# Fitting a minibinder to a Streptomyces Immunity 50 family protein

A loop tryptophan, lying beside a strand with backbone available for pairing, marked this site on an Immunity 50 family protein from an unclassified Streptomyces.

Target sequence: MDNATWPTFLSDPRKVLDLYDQPPALDRCDLFYVHIDERDTSITFGFDTSELPAHPRQKWKEKPFNSIRFFISFTGTSQLHVNGWESPGQKNVGISRDSEDELRVQVASDGSSLSFRAKSASVTHSTAQLTASDSYP

Starting 73-residue binder: MQIEVAGFLREARRRAARALGLDASKYIVSGNLDQELGRRDELVANVYLEDRETGEVVATIVTIPASALFSSN

Folding the sequences together gives this model.
Amino acid sequence: MDNATWPTFLSDPRKVLDLYDQPPALDRCDLFYVHIDERDTSITFGFDTSELPAHPRQKWKEKPFNSIRFFISFTGTSQLHVNGWESPGQKNVGISRDSEDELRVQVASDGSSLSFRAKSASVTHSTAQLTASDSYP
Amino acid sequence: MQIEVAGFLREARRRAARALGLDASKYIVSGNLDQELGRRDELVANVYLEDRETGEVVATIVTIPASALFSSN
């Protein structure tokens, strides 16, 4: 399974492909947010990228921006493994399909890893922002 | 360590409710893993408790030892 084709695992790939001719590789994004929610057994990843869309939304063109923040929500999650979850920053992120109804999600960096299974993935929203390059939320 | 998602949510709810002096059964739980403060053998999380009736949210940071979070086979 190829990490470079991650939008194909989304329930609606158009949320990304309408913005980008070449979607940012998740490994080049800053994974700044991992949220676990009881309601739908969901895990949500938040990513920041400095790779700007070829087709920005009209409202984004009204102000300067230098980054895009987007969220991927995984639902129906199980088999969460966490080892040494430390240090923020860019991480190796992979999504693959193990079977017709099951995704495997893996995140790794030096000395840390996180993985789980999920039934579905979707981009829930995206926003344009203007940030200093050495400041994170 | 291997964690069930439900086990994480259960421990997060219990610890956050105790820290805030709240009745755990009244709340819906969610939480963020804190990537900057995680330690070996522990998971650090910002935990959010949403009141089931009012929708008001309170939050606290909890530390969950690995021994409280293991998958059952």

All structures and outcomes here were computed predictions about the interface, and none was checked by experiment.

Initially, the binder's first strand paired with target V34, I36 and E38, while its L33 and Q35 rested against the tryptophan, W85. Its first helix covered target I36, and its N-terminus ran along target L80 to N83. Each trial mutated the baseline, meaning the best binder so far.

## The paired strand and its flanks

Trial 1 changed S to L at position 30 and Q to N at position 35, and was predicted to be severely damaging. Binder S30 had lain against target H35 and D37, and Q35 against target W85 and P88. The variant could not be placed reliably, leaving the cause open.

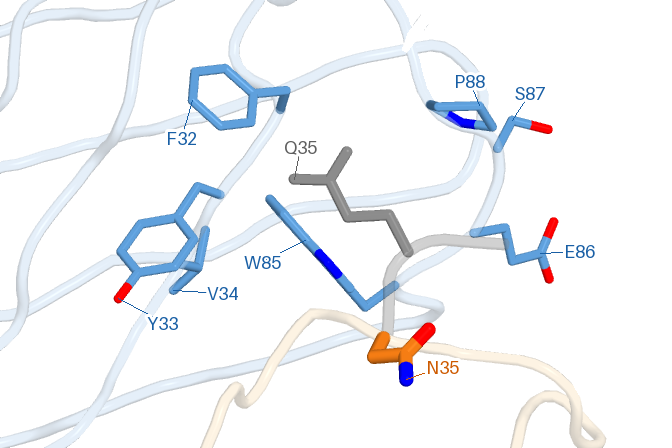
Q to N at position 35, overlaid on the earlier pose near target W85 and P88, with the old side chain gray, the new orange and target residues blue. Throughout, dashed lines are the polar contacts of just the one model drawn; the text counts only contacts that most of the models share.

Trial 2, Q to E at position 2 with Q to P at position 35, was predicted to be tolerated but was not carried forward. Binder E2 lost the hydrogen bond to target H81. Proline kept the contact with target W85 and the backbone bond to S87, suggesting that this binder loop could manage without glutamine's amide.

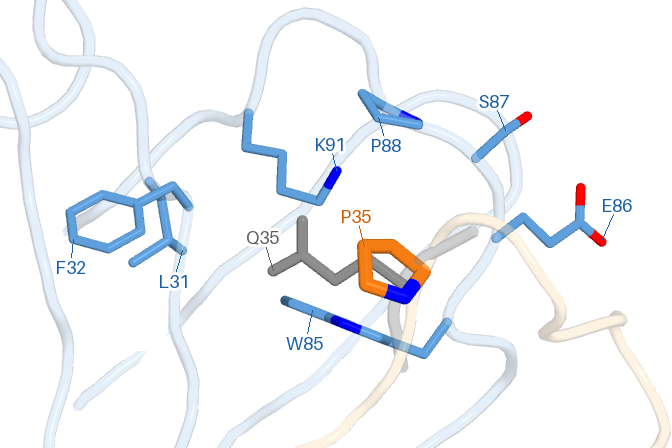
Q to P at position 35, beside target W85, S87 and P88.

Trial 3 combined F to V at position 8 with G to Y at position 31, a heavily damaging pair in the prediction. Both original residues had met target I36, F8 from the helix and G31 through its backbone. No dependable pose emerged; lost hydrophobic cover or crowding by tyrosine could have been responsible.

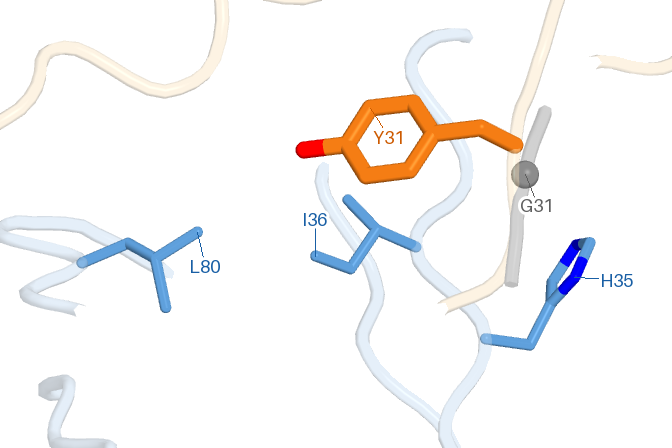
G to Y at position 31, with target H35, I36 and L80.

In trial 4, L to I at position 9 and V to L at position 29 were predicted to be very damaging. Binder L9 had covered target I36 through E38, and V29 had hydrogen-bonded to that glutamate through its backbone. Both mutations preserved hydrophobicity, so shape may have mattered, though there was no trustworthy complex to inspect.

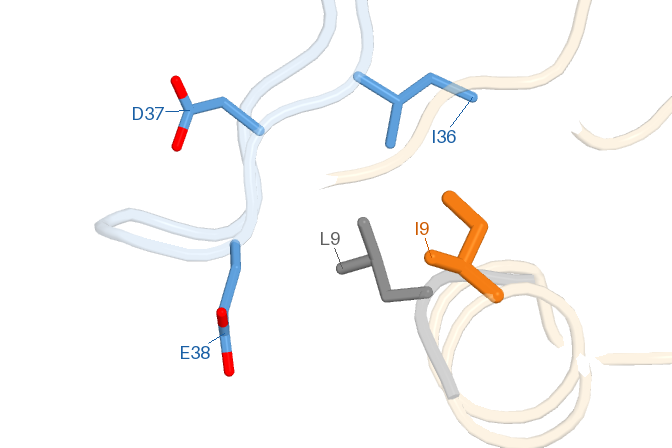
L to I at position 9, overlaid on the earlier pose near target I36, D37 and E38.

Trial 5 introduced I to Y at position 3 and V to H at position 29, also predicted to be severely damaging. Binder I3 had nestled against target L80 and V82, and V29 against target E38. Rings might have fitted these backbone-pairing positions poorly, but the new placement was uncertain.

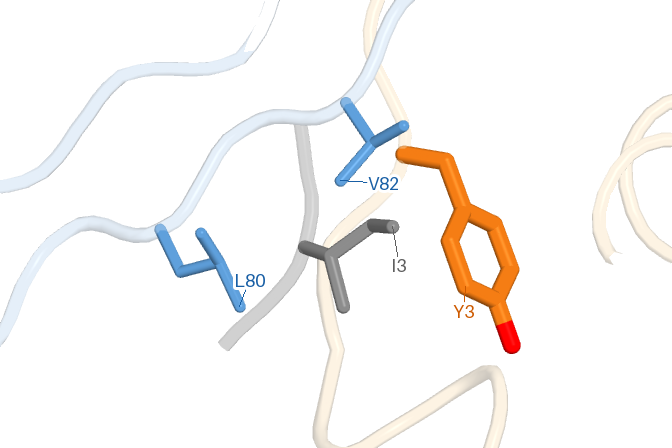
I to Y at position 3, beside target L80 and V82.

For trial 6, L to H at position 9 with L to M at position 33, the predicted effect was strongly damaging. The leucines had shared target I36, with binder L33 also touching target V34 and W85. Disturbing this hydrophobic cluster could explain why no convincing pose remained.

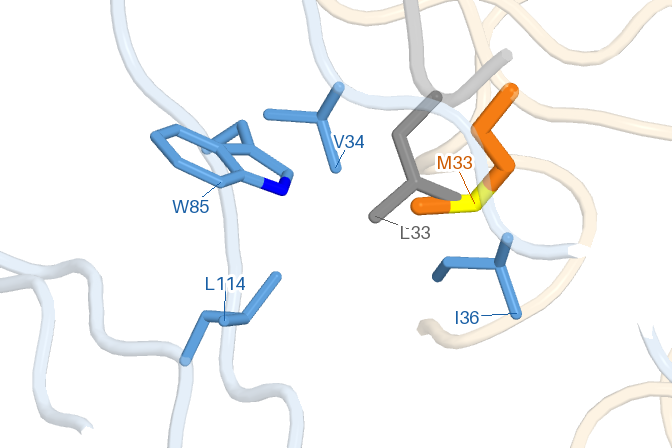
L to M at position 33, among target V34, I36 and W85.

## The outer loops, helix and strand

Trial 7 changed Q to N at position 2 and A to L at position 66; predicted to be advantageous, it became the baseline. Binder N2 retained the hydrogen bond to target H81, while L66 brushed target V82 and G84 from a previously unengaged loop position. Binder R40 gained a salt bridge to target E86, although M1 lost its bond to target N83. Neither mutation could be credited alone.

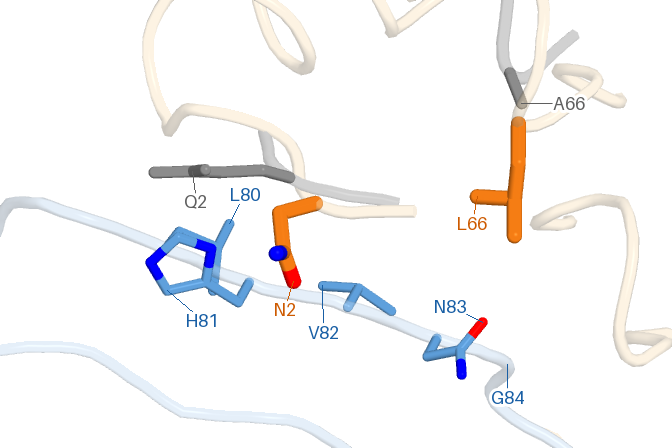
Q to N at position 2 and A to L at position 66, near target H81, V82 and G84.

Trial 8 paired A to L at position 12 with G to A at position 31. The pair was predicted to be advantageous, and both were kept. Binder A31 preserved the pairing with target I36 and added a backbone bond to H35, while helix position 12 still made no lasting target contact. Alanine may have steadied the strand with little added bulk, and leucine may have improved the binder's own packing.

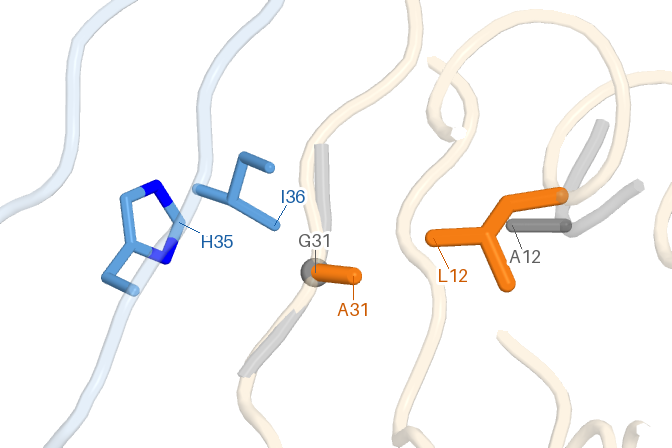
G to A at position 31 and A to L at position 12, with target H35 and I36.

Trial 9, Q to E at position 35 plus L to A at position 66, was predicted to be highly damaging. Binder Q35 had hydrogen-bonded to target K91 and the L31 backbone, and L66 had leaned on target N83. Glutamate lacks the amide donor and alanine has less reach, but without a reliable pose neither explanation could be checked.

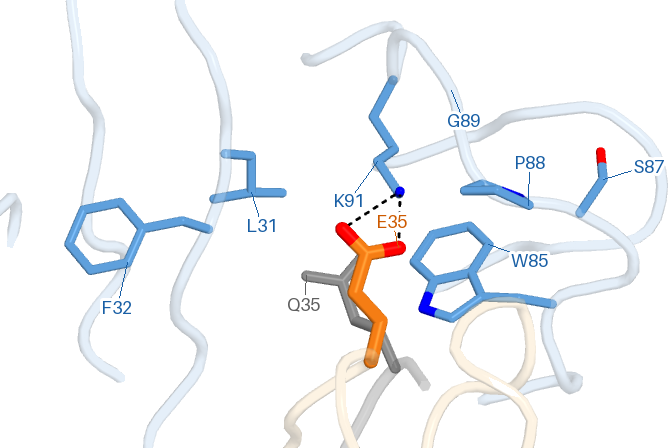
Q to E at position 35, near target L31, W85 and K91.

In trial 10, N to E at position 2 and N to D at position 32 were tolerated in the prediction, and the baseline stayed put. Position 2 still touched target Q79. Aspartate, similar in shape to asparagine, kept both the contact with target Y33 and the hydrogen bond to H35.

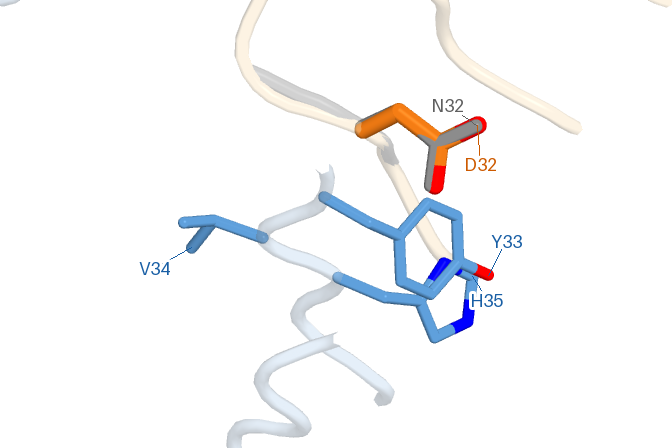
N to D at position 32, beside target Y33 and H35.

Trial 11 brought V to R at position 58 and L to Y at position 66, which were predicted to be advantageous and entered the baseline. Where leucine had touched only target N83, tyrosine spanned V82 to G84 and hydrogen-bonded to the G84 and W85 backbone. Binder F70 also settled against target H81 and V82. A ring with a polar tip plausibly suited this stretch, although position 58, which stayed off the interface in the third strand, may have contributed.

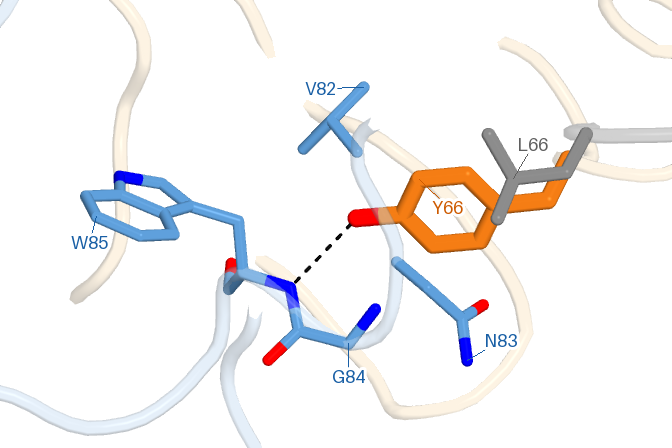
L to Y at position 66, along target V82, N83, G84 and W85.

Trial 12 changed L to K at position 9 and I to V at position 28, with a severely damaging predicted result. Binder L9 had contacted target I36 and E38, and I28 target E38 and R39. No credible pose was found. Placing a charge beside target I36 may have cost more than the nearby glutamate could repay.

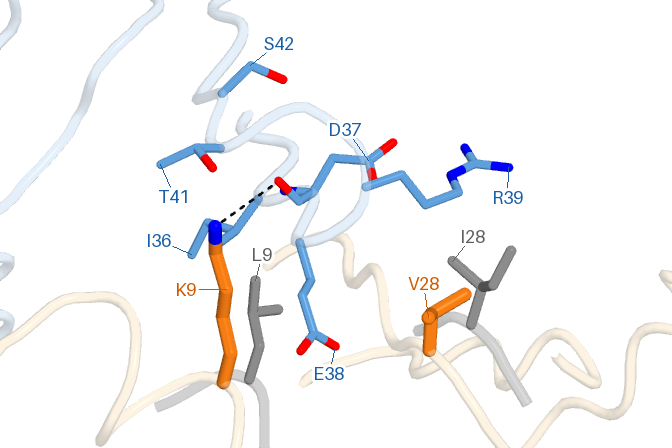
L to K at position 9 and I to V at position 28, near target I36, E38 and R39.

## Around the tryptophan loop

Trial 13, Q to E at position 35 with Y to K at position 66, was predicted to be damaging. Binder E35 turned the hydrogen bond with target K91 into a salt bridge. However, K66 engaged only target N83, giving up tyrosine's broader packing and its bonds to the target backbone.

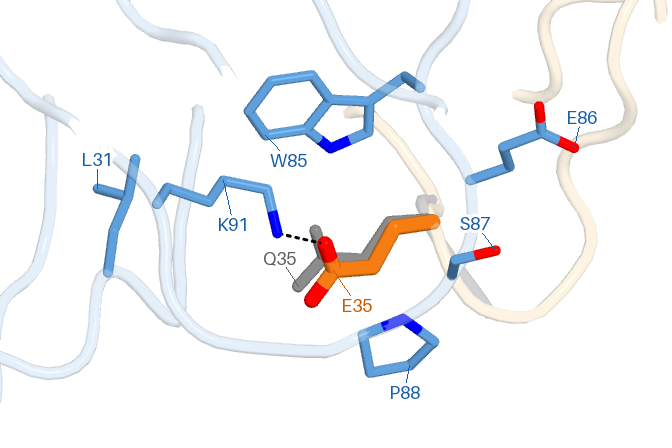
Q to E at position 35, with target W85, E86 and K91.

Trial 14 joined Q to E at position 35 to Y to L at position 66, and this too was predicted to be damaging. The salt bridge to target K91 formed again, while leucine reached only target N83. Apparently the charge pair could not replace the tyrosine, though glutamate itself may also have carried a cost.

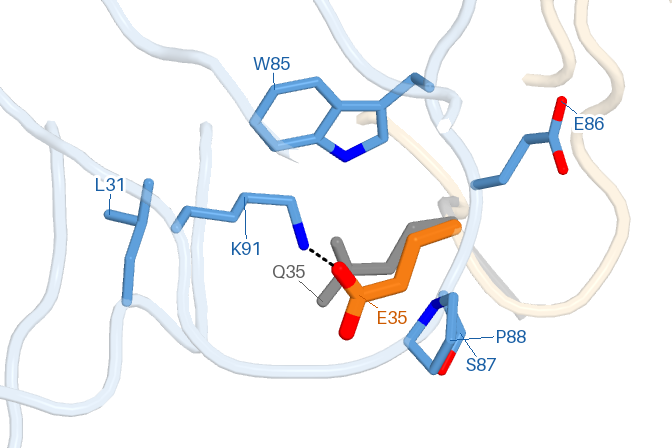
Q to E at position 35, facing target W85, S87 and K91.

## Along the strand and its adjoining loop

In trial 15, V to I at position 29 and L to Q at position 43 were predicted to be strongly damaging. Isoleucine preserved valine's interactions with target E38. On the binder's second strand, L43 had packed against target V82, whereas Q43 only grazed V82 and W85; binder F70 also left target H81 and V82. That hinted at lost hydrophobic cover without clearing the isoleucine.

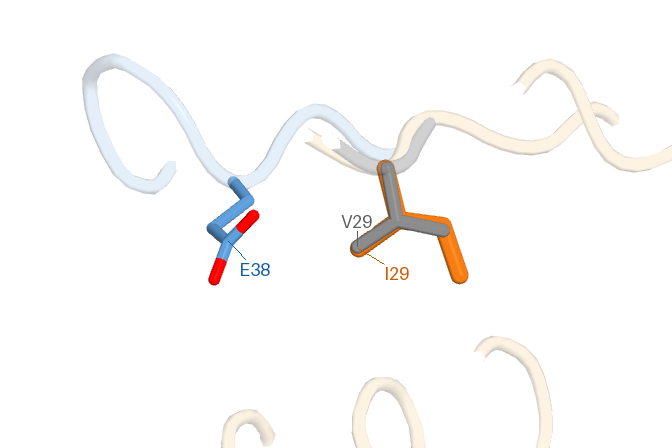
V to I at position 29, beside target E38.

Trial 16 changed S to A at position 30 and Q to R at position 35, a damaging combination by prediction. Alanine still touched target D37. Arginine formed a salt bridge with target D30 but abandoned W85 and K91, and binder A31 lost its bond to target H35. Those losses may have outweighed the new charge pair.

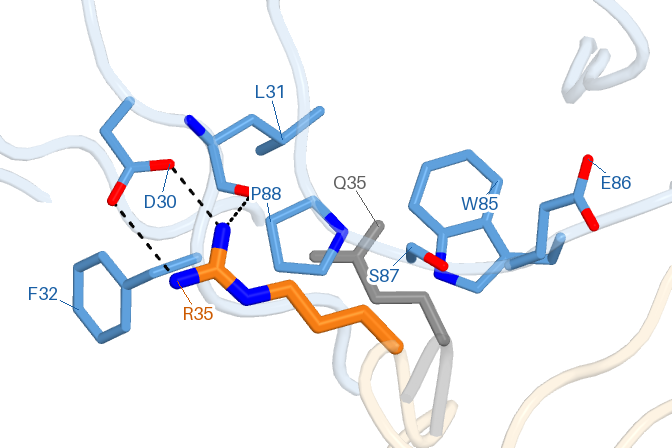
Q to R at position 35, among target D30, F32, W85 and P88.

Trial 17, S to Y at position 30 and E to F at position 36, was predicted to be tolerated, and neither mutation was kept. Tyrosine extended serine's contact with target D37 to H35 and R39, while phenylalanine took over the contact with target P88. There seemed to be room for rings, but no net reward.

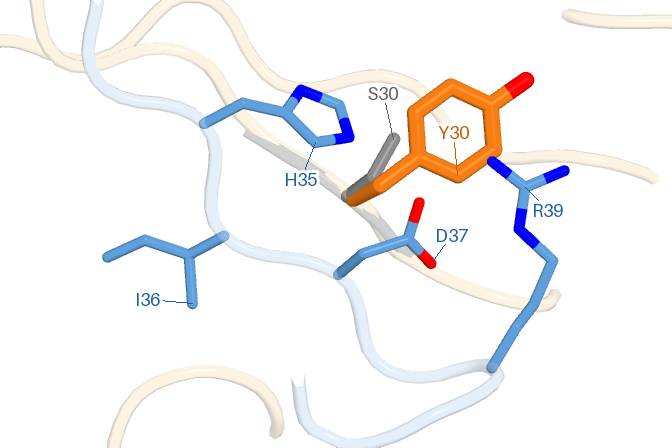
S to Y at position 30, with target H35, D37 and R39.

For trial 18, E to L at position 4 with V to L at position 29, the predicted effect was severely damaging. Position 4 shifted its faint contact from target S78 and Q79 to L80, and binder L29 kept valine's interactions with target E38. Binder I3 lost its packing against target L80 as V5 moved in. These shifts did not readily explain so large a drop.

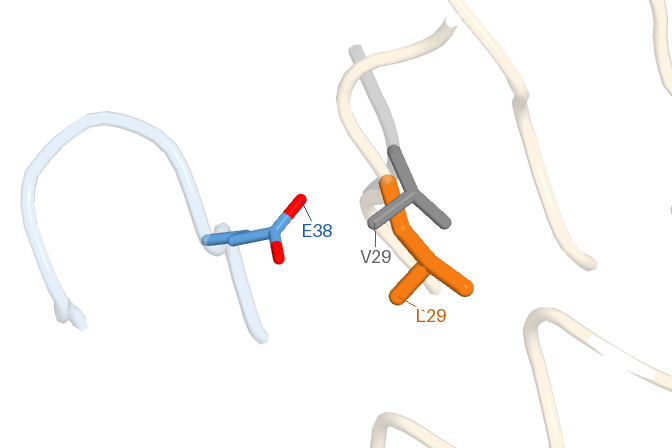
V to L at position 29, next to target E38.

Trial 19 combined E to Q at position 4 with Q to I at position 35 and was predicted to be damaging. Position 4 still skimmed target S78 and Q79. Isoleucine met target F32 and W85 but lost E86 through P88 and the K91 hydrogen bond, suggesting that aromatic contacts alone did not hold this loop as well.

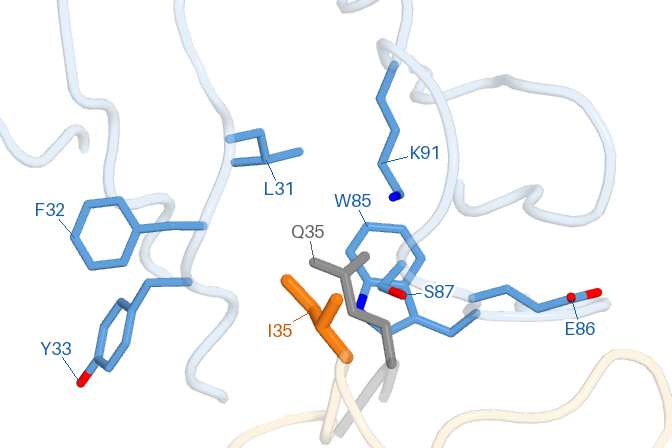
Q to I at position 35, near target F32, W85 and K91.

## What this surface wanted

The best design came from trial 11 and was predicted to be far better than the start. It carried N2, L12, A31, R58 and Y66.

Final sequence: MNIEVAGFLRELRRRAARALGLDASKYIVSANLDQELGRRDELVANVYLEDRETGEVRATIVTIPYSALFSSN

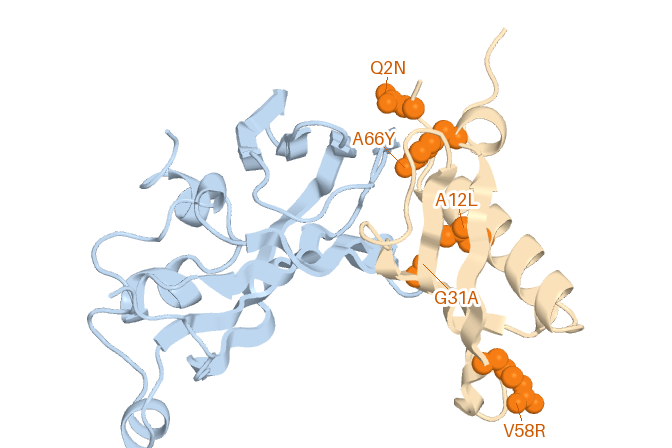
The final complex, with the target pale blue, the binder pale orange and side chains that differ from the start as orange spheres.

The predictions favored a binder strand pairing with target V34, I36 and E38 through L33, a small alanine at 31 and V29. They favored hydrophobic cover from binder F8, L9 and L33 over target I36, and from binder I3 and L43 over target L80 and V82. Binder R13 and E50 supplied salt bridges to target E38 and R39, though these were never varied.

Around target W85, the preferred design used tyrosine at binder position 66 for both packing and hydrogen bonding, and glutamine at 35, where proline was also tolerated. Binder positions 2, 30, 32 and 36 accepted some variation.

Because mutations came in pairs, individual blame remained tentative. Still, the predictions argued against replacing binder L9 or V29, even conservatively, putting a ring at 31, making 43 polar, or trading packing around the tryptophan for a salt bridge.